Substitutions in a nanobody against a Muribaculaceae DUF3846 protein

The target is a DUF3846 domain-containing protein from Muribaculaceae: MKLLPDKAYLIKENGEICQIKPGNGTDFVLEEVQWYVAGFIEVVRLNNQQIMIVDEEGKFNKGHNVFATAIADLNNAIRGNDYIAGDAVICPSAMFR

The starting nanobody is: EVQLLESGGGEVQPGGSLRLSCAASGFTGSSYYMHWYRQAPGKQREWVSTIANSGGINYAESVKGRFTISRDNAKNTLYLQMSSLRAEDTAVYYCARLYSDGVITPVWGQGTLVTVKP

The predicted pose of the binder on its target:
Amino acid sequence: MKLLPDKAYLIKENGEICQIKPGNGTDFVLEEVQWYVAGFIEVVRLNNQQIMIVDEEGKFNKGHNVFATAIADLNNAIRGNDYIAGDAVICPSAMFR
Amino acid sequence: EVQLLESGGGEVQPGGSLRLSCAASGFTGSSYYMHWYRQAPGKQREWVSTIANSGGINYAESVKGRFTISRDNAKNTLYLQMSSLRAEDTAVYYCARLYSDGVITPVWGQGTLVTVKP
Repeated sequence: MKLLPDKAYLIKENGEICQIKPGNGTDFVLEEVQWYVAGFIEVVRLNNQQIMIVDEEGKFNKGHNVFATAIADLNNAIRGNDYIAGDAVICPSAMFR
Repeated sequence: EVQLLESGGGEVQPGGSLRLSCAASGFTGSSYYMHWYRQAPGKQREWVSTIANSGGINYAESVKGRFTISRDNAKNTLYLQMSSLRAEDTAVYYCARLYSDGVITPVWGQGTLVTVKP
């Protein structure tokens, strides 16, 4: 599955990746993304078009999301020792706020 | 068509060793990250090890010191050397890659079964 820059994806901790869509058809509401990441959110800017949404407290109670970490690292969005924990959402920045 | 094919699985006694291979074909872009995952019967799939294109290597705590990830770029092949095998290592082992030819594409293999008999 290609990760298209105009689509949204749920990157699960176990390596599964699912395309997702906002419930209203245009943009995710806060409760929707909090449900996906199972927590309060932190936004990681990947590039000019895309963001990654993660649990702000994921490192305390969730496992290393190796695929999400690799994607963030490829975009220079995190430093070399940093990592993403828990399920993560990737979407266009226009789809969230 | 990009494809990953695992091999090297089989039955082994506790304390034994196996070497898994993952041959890649059809890749026209760069593979940035190469991974091993495993899934035990009735369990969720879990990460085992990663080697980055830059050479960085990481292991899950449960396999650290027992498993060694490596690659042969000339053969486009990823390896997992497993030693000191335990019953809890019994699983289907999958390789995966993040590759890009302009669009990031995760690719999975079909898996190879490792059984550690009591």

The site combines a helical stretch of the target (Val66, Phe67, Ala70, Ile71, Asp73, Leu74, Asn75) with its N-terminal loop (Met1 to Pro5) and nearby Asn14, Gly15 and Ile17. Initially, the nanobody's CDR1 lies against the helix, CDR3 spans helix and loop, and framework residues Tyr37, Arg45, Trp47 and Trp108 complete the interface. Numbering is sequential along each chain and follows no antibody scheme.

All structures and binding effects here are computed, and nothing has been measured. Each mutant is made from and compared with the baseline, the best design so far. Substitutions are always in the nanobody.

Tyr32 in CDR1 rests against the target's Leu74. What does Y32N do?

Prediction: Predicted affinity is essentially unchanged, and the starting design remains the baseline. Asn32 makes no lasting contact, while the binder's Ile104 gains packing against target Leu3. The ring's contact with Leu74 appears dispensable.

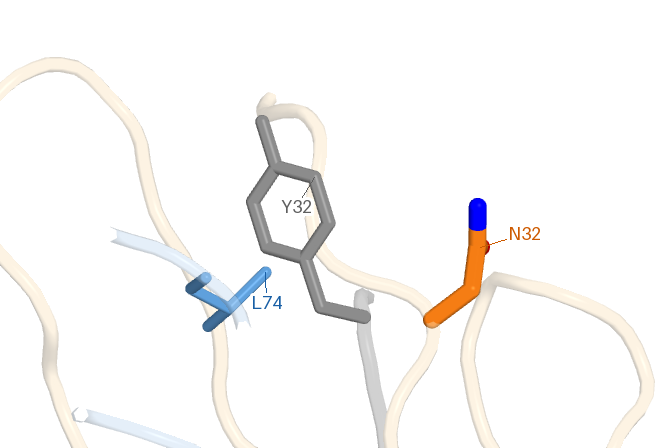
Y32N beside target Leu74, with the old side chain gray, the new one orange and target residues blue. Here and below, any dashes link polar atoms that lie close in one sampled model; the text goes by what most predictions agree on, which may be fewer bonds.

Ser100 in CDR3 has no stable contact with the target. How does S100I fare?

Prediction: Predicted affinity increases, and S100I enters the baseline. Ile100 packs against target Leu74, as does the binder's Asn53, while Tyr32 loses that contact. The binder's Ile104 also settles against target Leu3 and Ile71. A larger nonpolar side chain probably helps bury the exposed leucine.

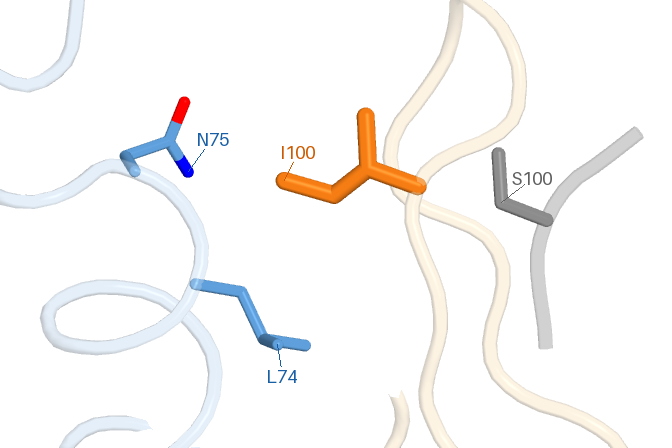
S100I with target Leu74 and Asn75.

Asn53 in CDR2 now touches target Leu74, and Val103 in CDR3 lies against target Lys2 and Leu3. What follows from N53L with V103G?

Prediction: There is a large decrease in predicted affinity, so neither is kept. Leu53 has no steady partner and Gly103 only grazes Lys2, although the binder gains contacts with target Val66 and Asn14. Glycine may loosen CDR3, but this pair alone cannot apportion the loss.

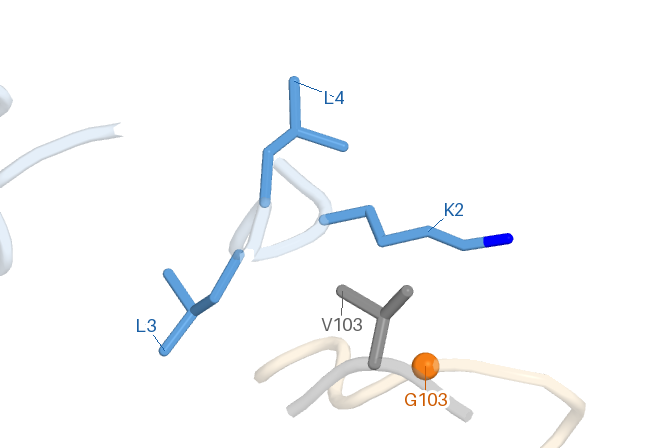
V103G with target Lys2, Leu3 and Leu4.

Ile100 covers part of target Leu74. What is the effect of I100D?

Prediction: Predicted affinity decreases, and isoleucine stays. Asp100 holds no contact, the binder's Asn53 and Leu98 come away from Leu74, and Leu98 also leaves target Ile71. A carboxylate prefers water and is probably a poor partner for this nonpolar patch.

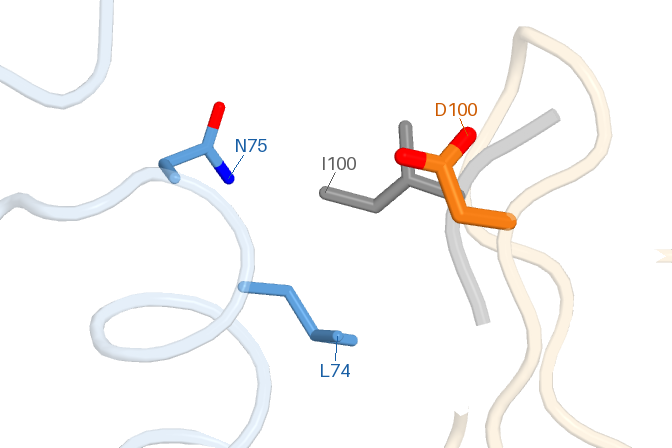
I100D with target Leu74 and Asn75.

Tyr33 in CDR1 packs against target Ala70, Asp73 and Leu74 and hydrogen-bonds to Asp73. Pro106 in CDR3 touches target Met1, Leu3, Ile17 and Phe67. What happens with Y33L and P106R together?

Prediction: Predicted affinity decreases sharply, and the baseline stands. The mutant cannot be placed reliably on the target. Losing the tyrosine's hydrogen bond or putting a charge among nonpolar residues could each be responsible.

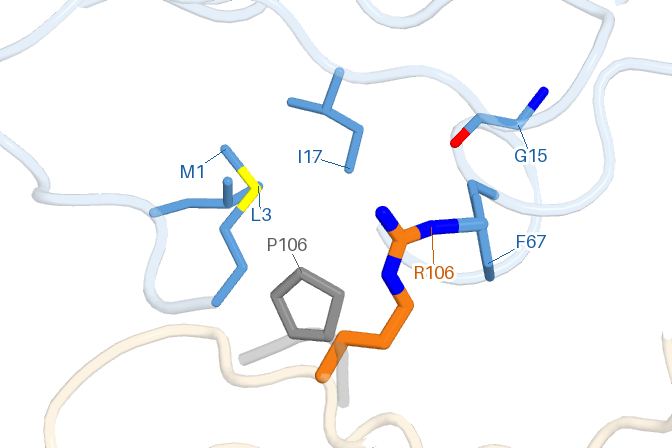
P106R with target Met1, Leu3, Ile17 and Phe67.

In CDR3, Ile104 forms a backbone hydrogen bond with target Leu3 and packs against Leu3 and Ile71, while Thr105 touches target Lys2. How does I104V with T105D compare?

Prediction: The pair greatly decreases predicted affinity and is set aside. No dependable binding arrangement emerges. Valine offers less nonpolar surface, and aspartate is not assured of a salt bridge merely because a lysine is near, but their effects are not separated here.

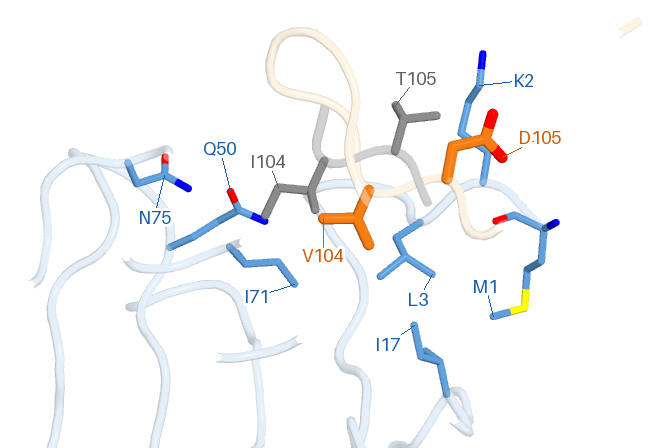
I104V and T105D with target residues including Lys2, Leu3 and Ile71.

Asn53 sits against target Leu74. What does N53L do by itself?

Prediction: Predicted affinity decreases, so Asn53 remains. Although more hydrophobic, Leu53 fails to hold Leu74. The binder's Tyr32 regains that residue, but Leu98 loses target Ile71 and Pro106 loses target Met1. The loss is milder than with N53L and V103G together, suggesting that the glycine adds harm in that pair.

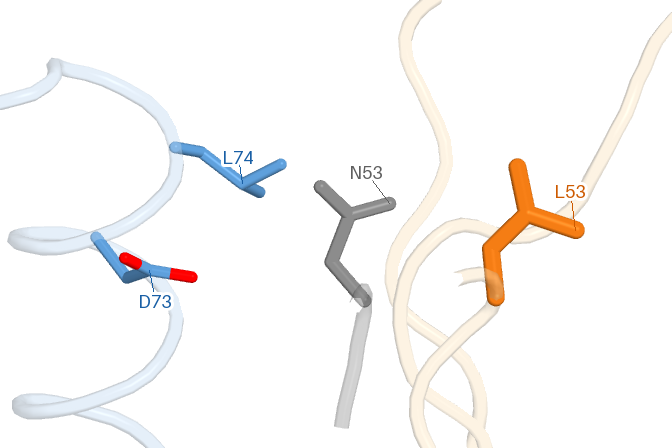
N53L with target Asp73 and Leu74.

Tyr32 only brushes target Leu74 in the baseline, whereas Ile100 packs against it. What comes of Y32D with I100L?

Prediction: The result is a decrease in predicted affinity, and neither is adopted. Leu100 keeps the packing and Asp32 stays marginal, but the binder's Asn53 and Pro106 lose target Leu74 and Met1, respectively. Either the new charge or the altered branching could be the cause.

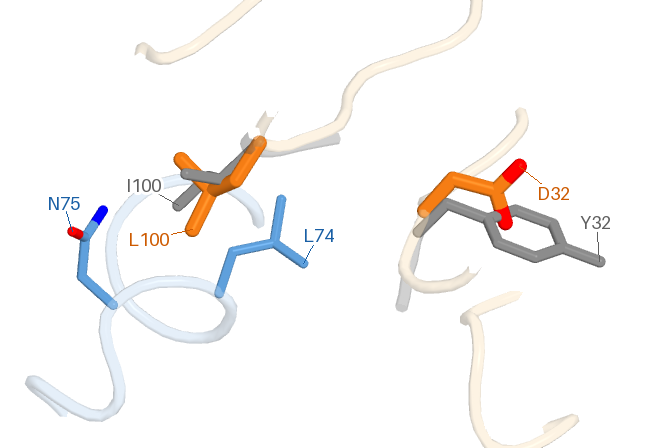
Y32D and I100L with target Leu74 and Asn75.

His35 in CDR1 lies against target Phe67. How does H35K fare?

Prediction: Predicted affinity decreases steeply, leaving the baseline as it is. The modelled complex is too uncertain to assign contacts. Replacing a ring with a flexible, charged chain probably suits the surroundings of Phe67 poorly.

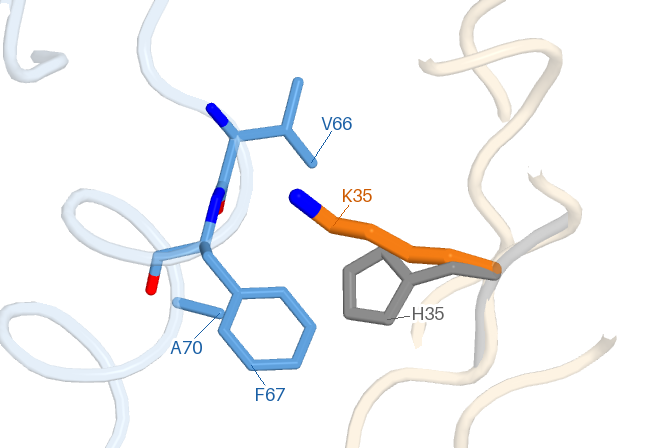
H35K laid onto the baseline's pose, with target Val66, Phe67 and Ala70.

Ile100 contacts target Leu74, and Ile104 bridges target Leu3 and Ile71. What is expected from I100V with I104W?

Prediction: A large decrease in predicted affinity rules out the pair, and its position on the target is unresolved. Tryptophan may be too bulky for the space between loop and helix, while valine may cover Leu74 less well. Neither explanation is isolated.

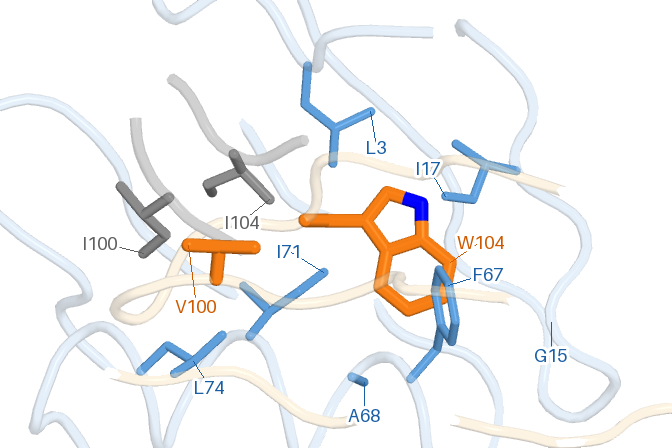
I100V and I104W laid onto the baseline's pose, with target residues including Leu3, Ile71 and Leu74.

Ile104 meets target Leu3 through both backbone and side chain, and also touches target Ile71. What does I104Y do?

Prediction: Predicted affinity decreases, and Ile104 is retained. Tyr104 preserves those contacts and adds a hydrogen bond to target Asn75. Elsewhere, the binder's Tyr32 and His35 gain contacts, but Tyr33 and Asn53 lose target Leu74 and Leu98 loses target Ala70. The larger ring may disturb helix packing by more than its hydrogen bond repays.

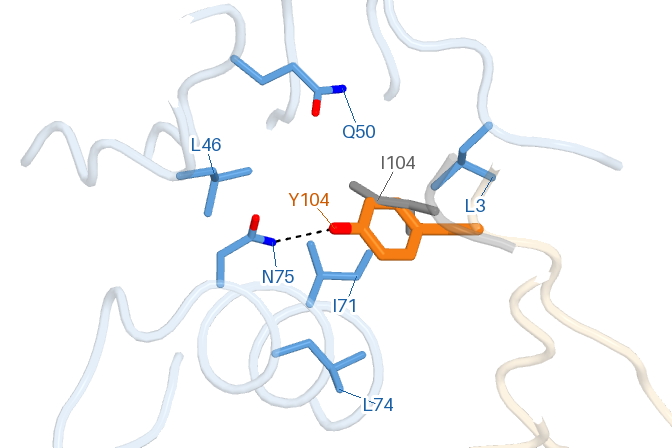
I104Y with target residues including Leu3, Ile71 and Asn75.

Leu98 in CDR3 nestles among target Phe67, Ala70, Ile71 and Leu74. What is the effect of L98F?

Prediction: This substitution strongly decreases predicted affinity and is dropped. No trustworthy placement is found. Both side chains are nonpolar, so size or shape is the likelier difficulty.

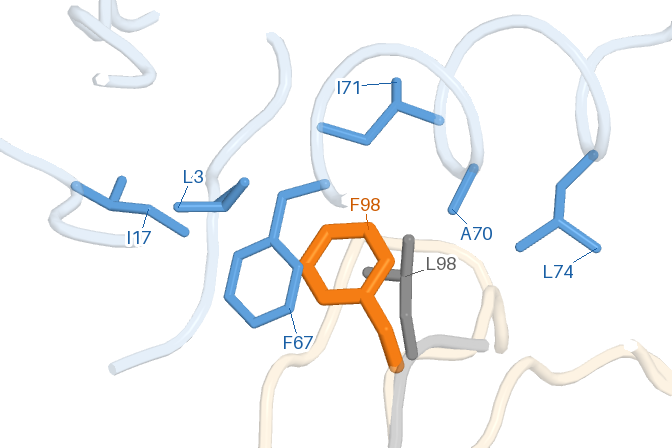
L98F with target residues including Phe67, Ala70, Ile71 and Leu74.

Tyr33 lies across target Ala70, Asp73 and Leu74, hydrogen-bonding to the aspartate. How does Y33M compare?

Prediction: Predicted affinity decreases greatly, so tyrosine stays. The mutant's contacts cannot be read with confidence. Methionine has neither the flat ring nor the hydroxyl, and either may matter. Leucine, tried here in a pair, lacks both as well.

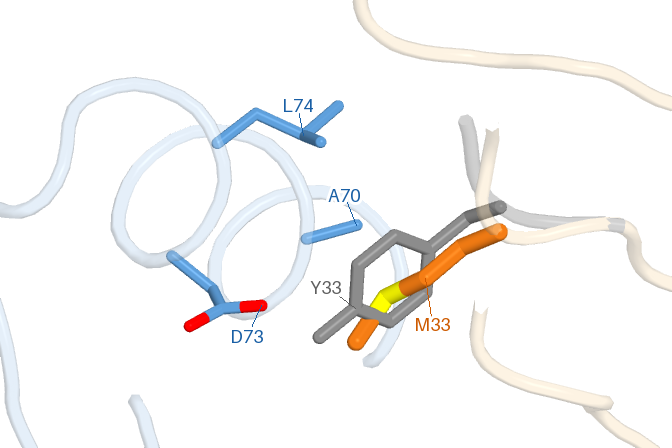
Y33M laid onto the baseline's pose, with target Ala70, Asp73 and Leu74.

His35 touches target Phe67, while Gly102 in CDR3 has no lasting target contact. What happens with H35Y and G102P together?

Prediction: The pair increases predicted affinity, and both join the baseline. Tyr35 packs against target Val66 and Phe67 and hydrogen-bonds to the Val66 backbone. Pro102 makes no steady contact. The binder's Leu98 loses target Leu74, and Pro106 loses target Met1 and Phe67. Tyrosine's longer reach may help, and proline may stiffen CDR3, but neither can be credited alone.

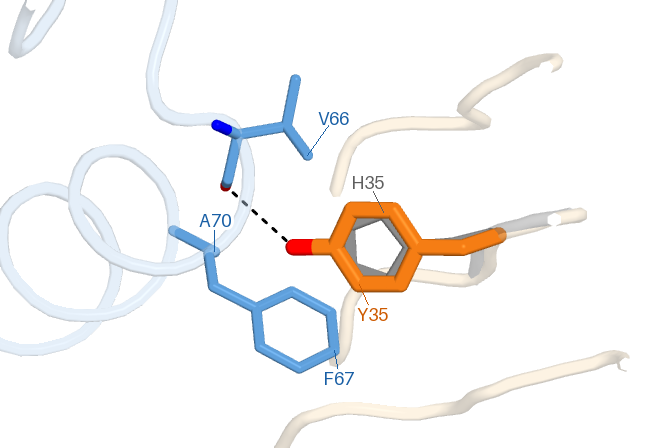
H35Y with target Val66, Phe67 and Ala70.

In this baseline, Ile104 still pairs with the backbone of target Leu3 and packs against Leu3 and Ile71. What does I104Y do here?

Prediction: Predicted affinity decreases, this time sharply, and the substitution is not kept. Tyr104 again retains the contacts and bonds to target Asn75. Despite gains by Val103 and Pro106, the binder's Tyr37 loses target Phe67 and Asn53 loses target Leu74. Extra bulk seems to unsettle packing in both backgrounds, though the contacts do not explain the greater penalty.

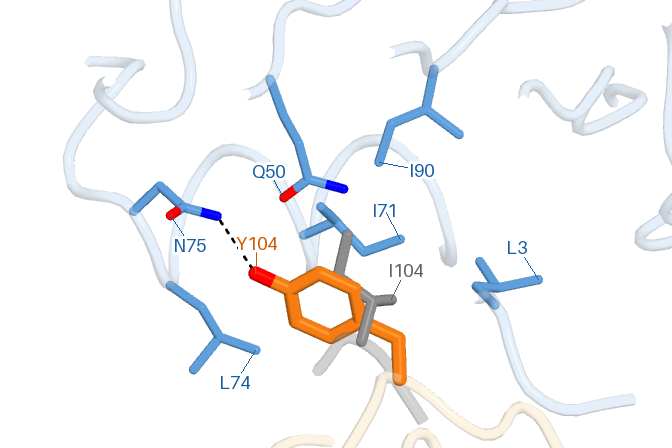
I104Y with target residues including Leu3, Gln50, Ile71 and Asn75.

Ile100 continues to rest on target Leu74. How does I100T fare?

Prediction: The decrease in predicted affinity is large, and Ile100 remains. Thr100 has no stable contact. The binder's Asn53 leaves Leu74, Tyr37 leaves target Phe67, and Leu98 trades target Ile71 for Leu74. Threonine is branched like isoleucine but smaller and polar, so branching alone appears insufficient.

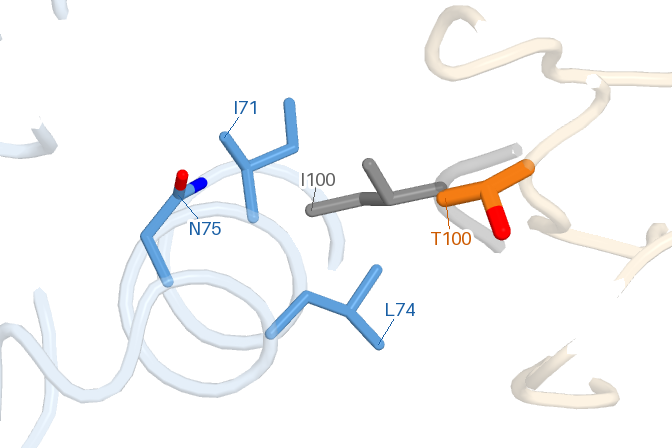
I100T with target Ile71, Leu74 and Asn75.

Pro106 now packs against target Leu3 and Ile17. What follows from P106V?

Prediction: Predicted affinity increases, making this mutant the baseline. In place of those contacts, Val106 packs against target Phe67 and forms a backbone hydrogen bond with target Met1. Valine has the backbone NH that proline lacks, which plausibly extends the pairing between CDR3 and the target's N-terminus.

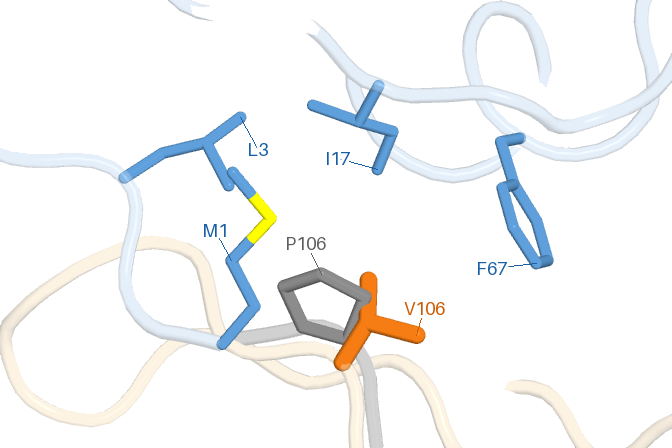
P106V with target Met1, Leu3, Ile17 and Phe67.

Leu98 touches target Phe67, Ala70 and Ile71 in the new baseline. What does L98F do in this setting?

Prediction: Predicted affinity again decreases greatly, so leucine is kept. Phe98 touches the same residues, and the contacts therefore do not explain the loss. A poor fit for the rigid ring would be consistent with both L98F mutants.

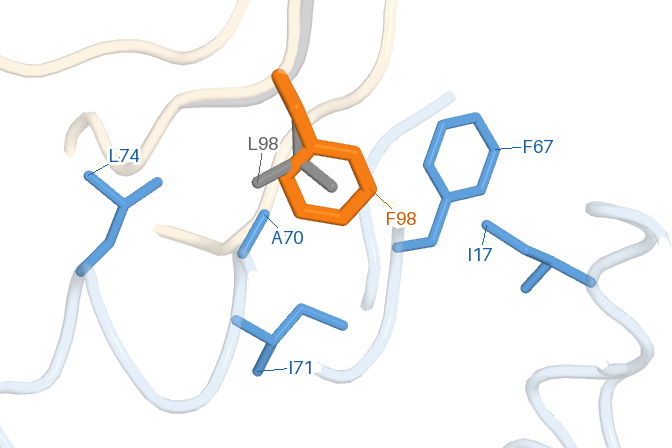
L98F with target residues including Phe67, Ala70 and Ile71.

The best design carries H35Y, S100I, G102P and P106V, with a confidently modelled interface and far higher predicted affinity than the start: EVQLLESGGGEVQPGGSLRLSCAASGFTGSSYYMYWYRQAPGKQREWVSTIANSGGINYAESVKGRFTISRDNAKNTLYLQMSSLRAEDTAVYYCARLYIDPVITVVWGQGTLVTVKP

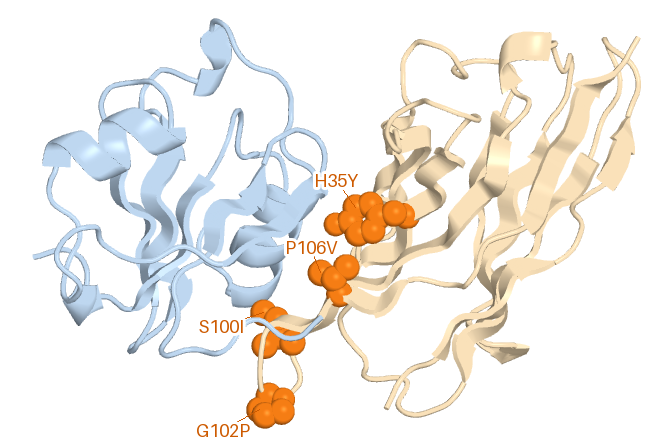
The final complex, with the target pale blue, the binder pale orange and side chains that differ from the start as orange spheres.

Along the target's helix, the predictions favor closely fitted nonpolar packing supported by hydrogen bonds. On the binder, that means tyrosine at 33 to reach target Asp73, leucine at 98 against target Phe67, Ala70 and Ile71, and isoleucine at 100 with asparagine at 53 against target Leu74. Tyrosine at 35, bonded to the backbone of target Val66, is favored together with proline at 102. The framework aromatics Tyr37, Trp47 and Trp108 cover target Val66 and Phe67, though no mutant tests them.

Along the target's N-terminal loop, the predictions favor backbone pairing through the binder's Ile104 and Val106, with valine at 103 and threonine at 105 against target Lys2. They disfavor aromatic rings at 98 and 104, small polar or acidic residues at 100, lysine at 35, methionine at 33, leucine at 53 and probably glycine at 103. An added hydrogen bond or a larger nonpolar side chain is expected to help only where the surrounding packing can accommodate it.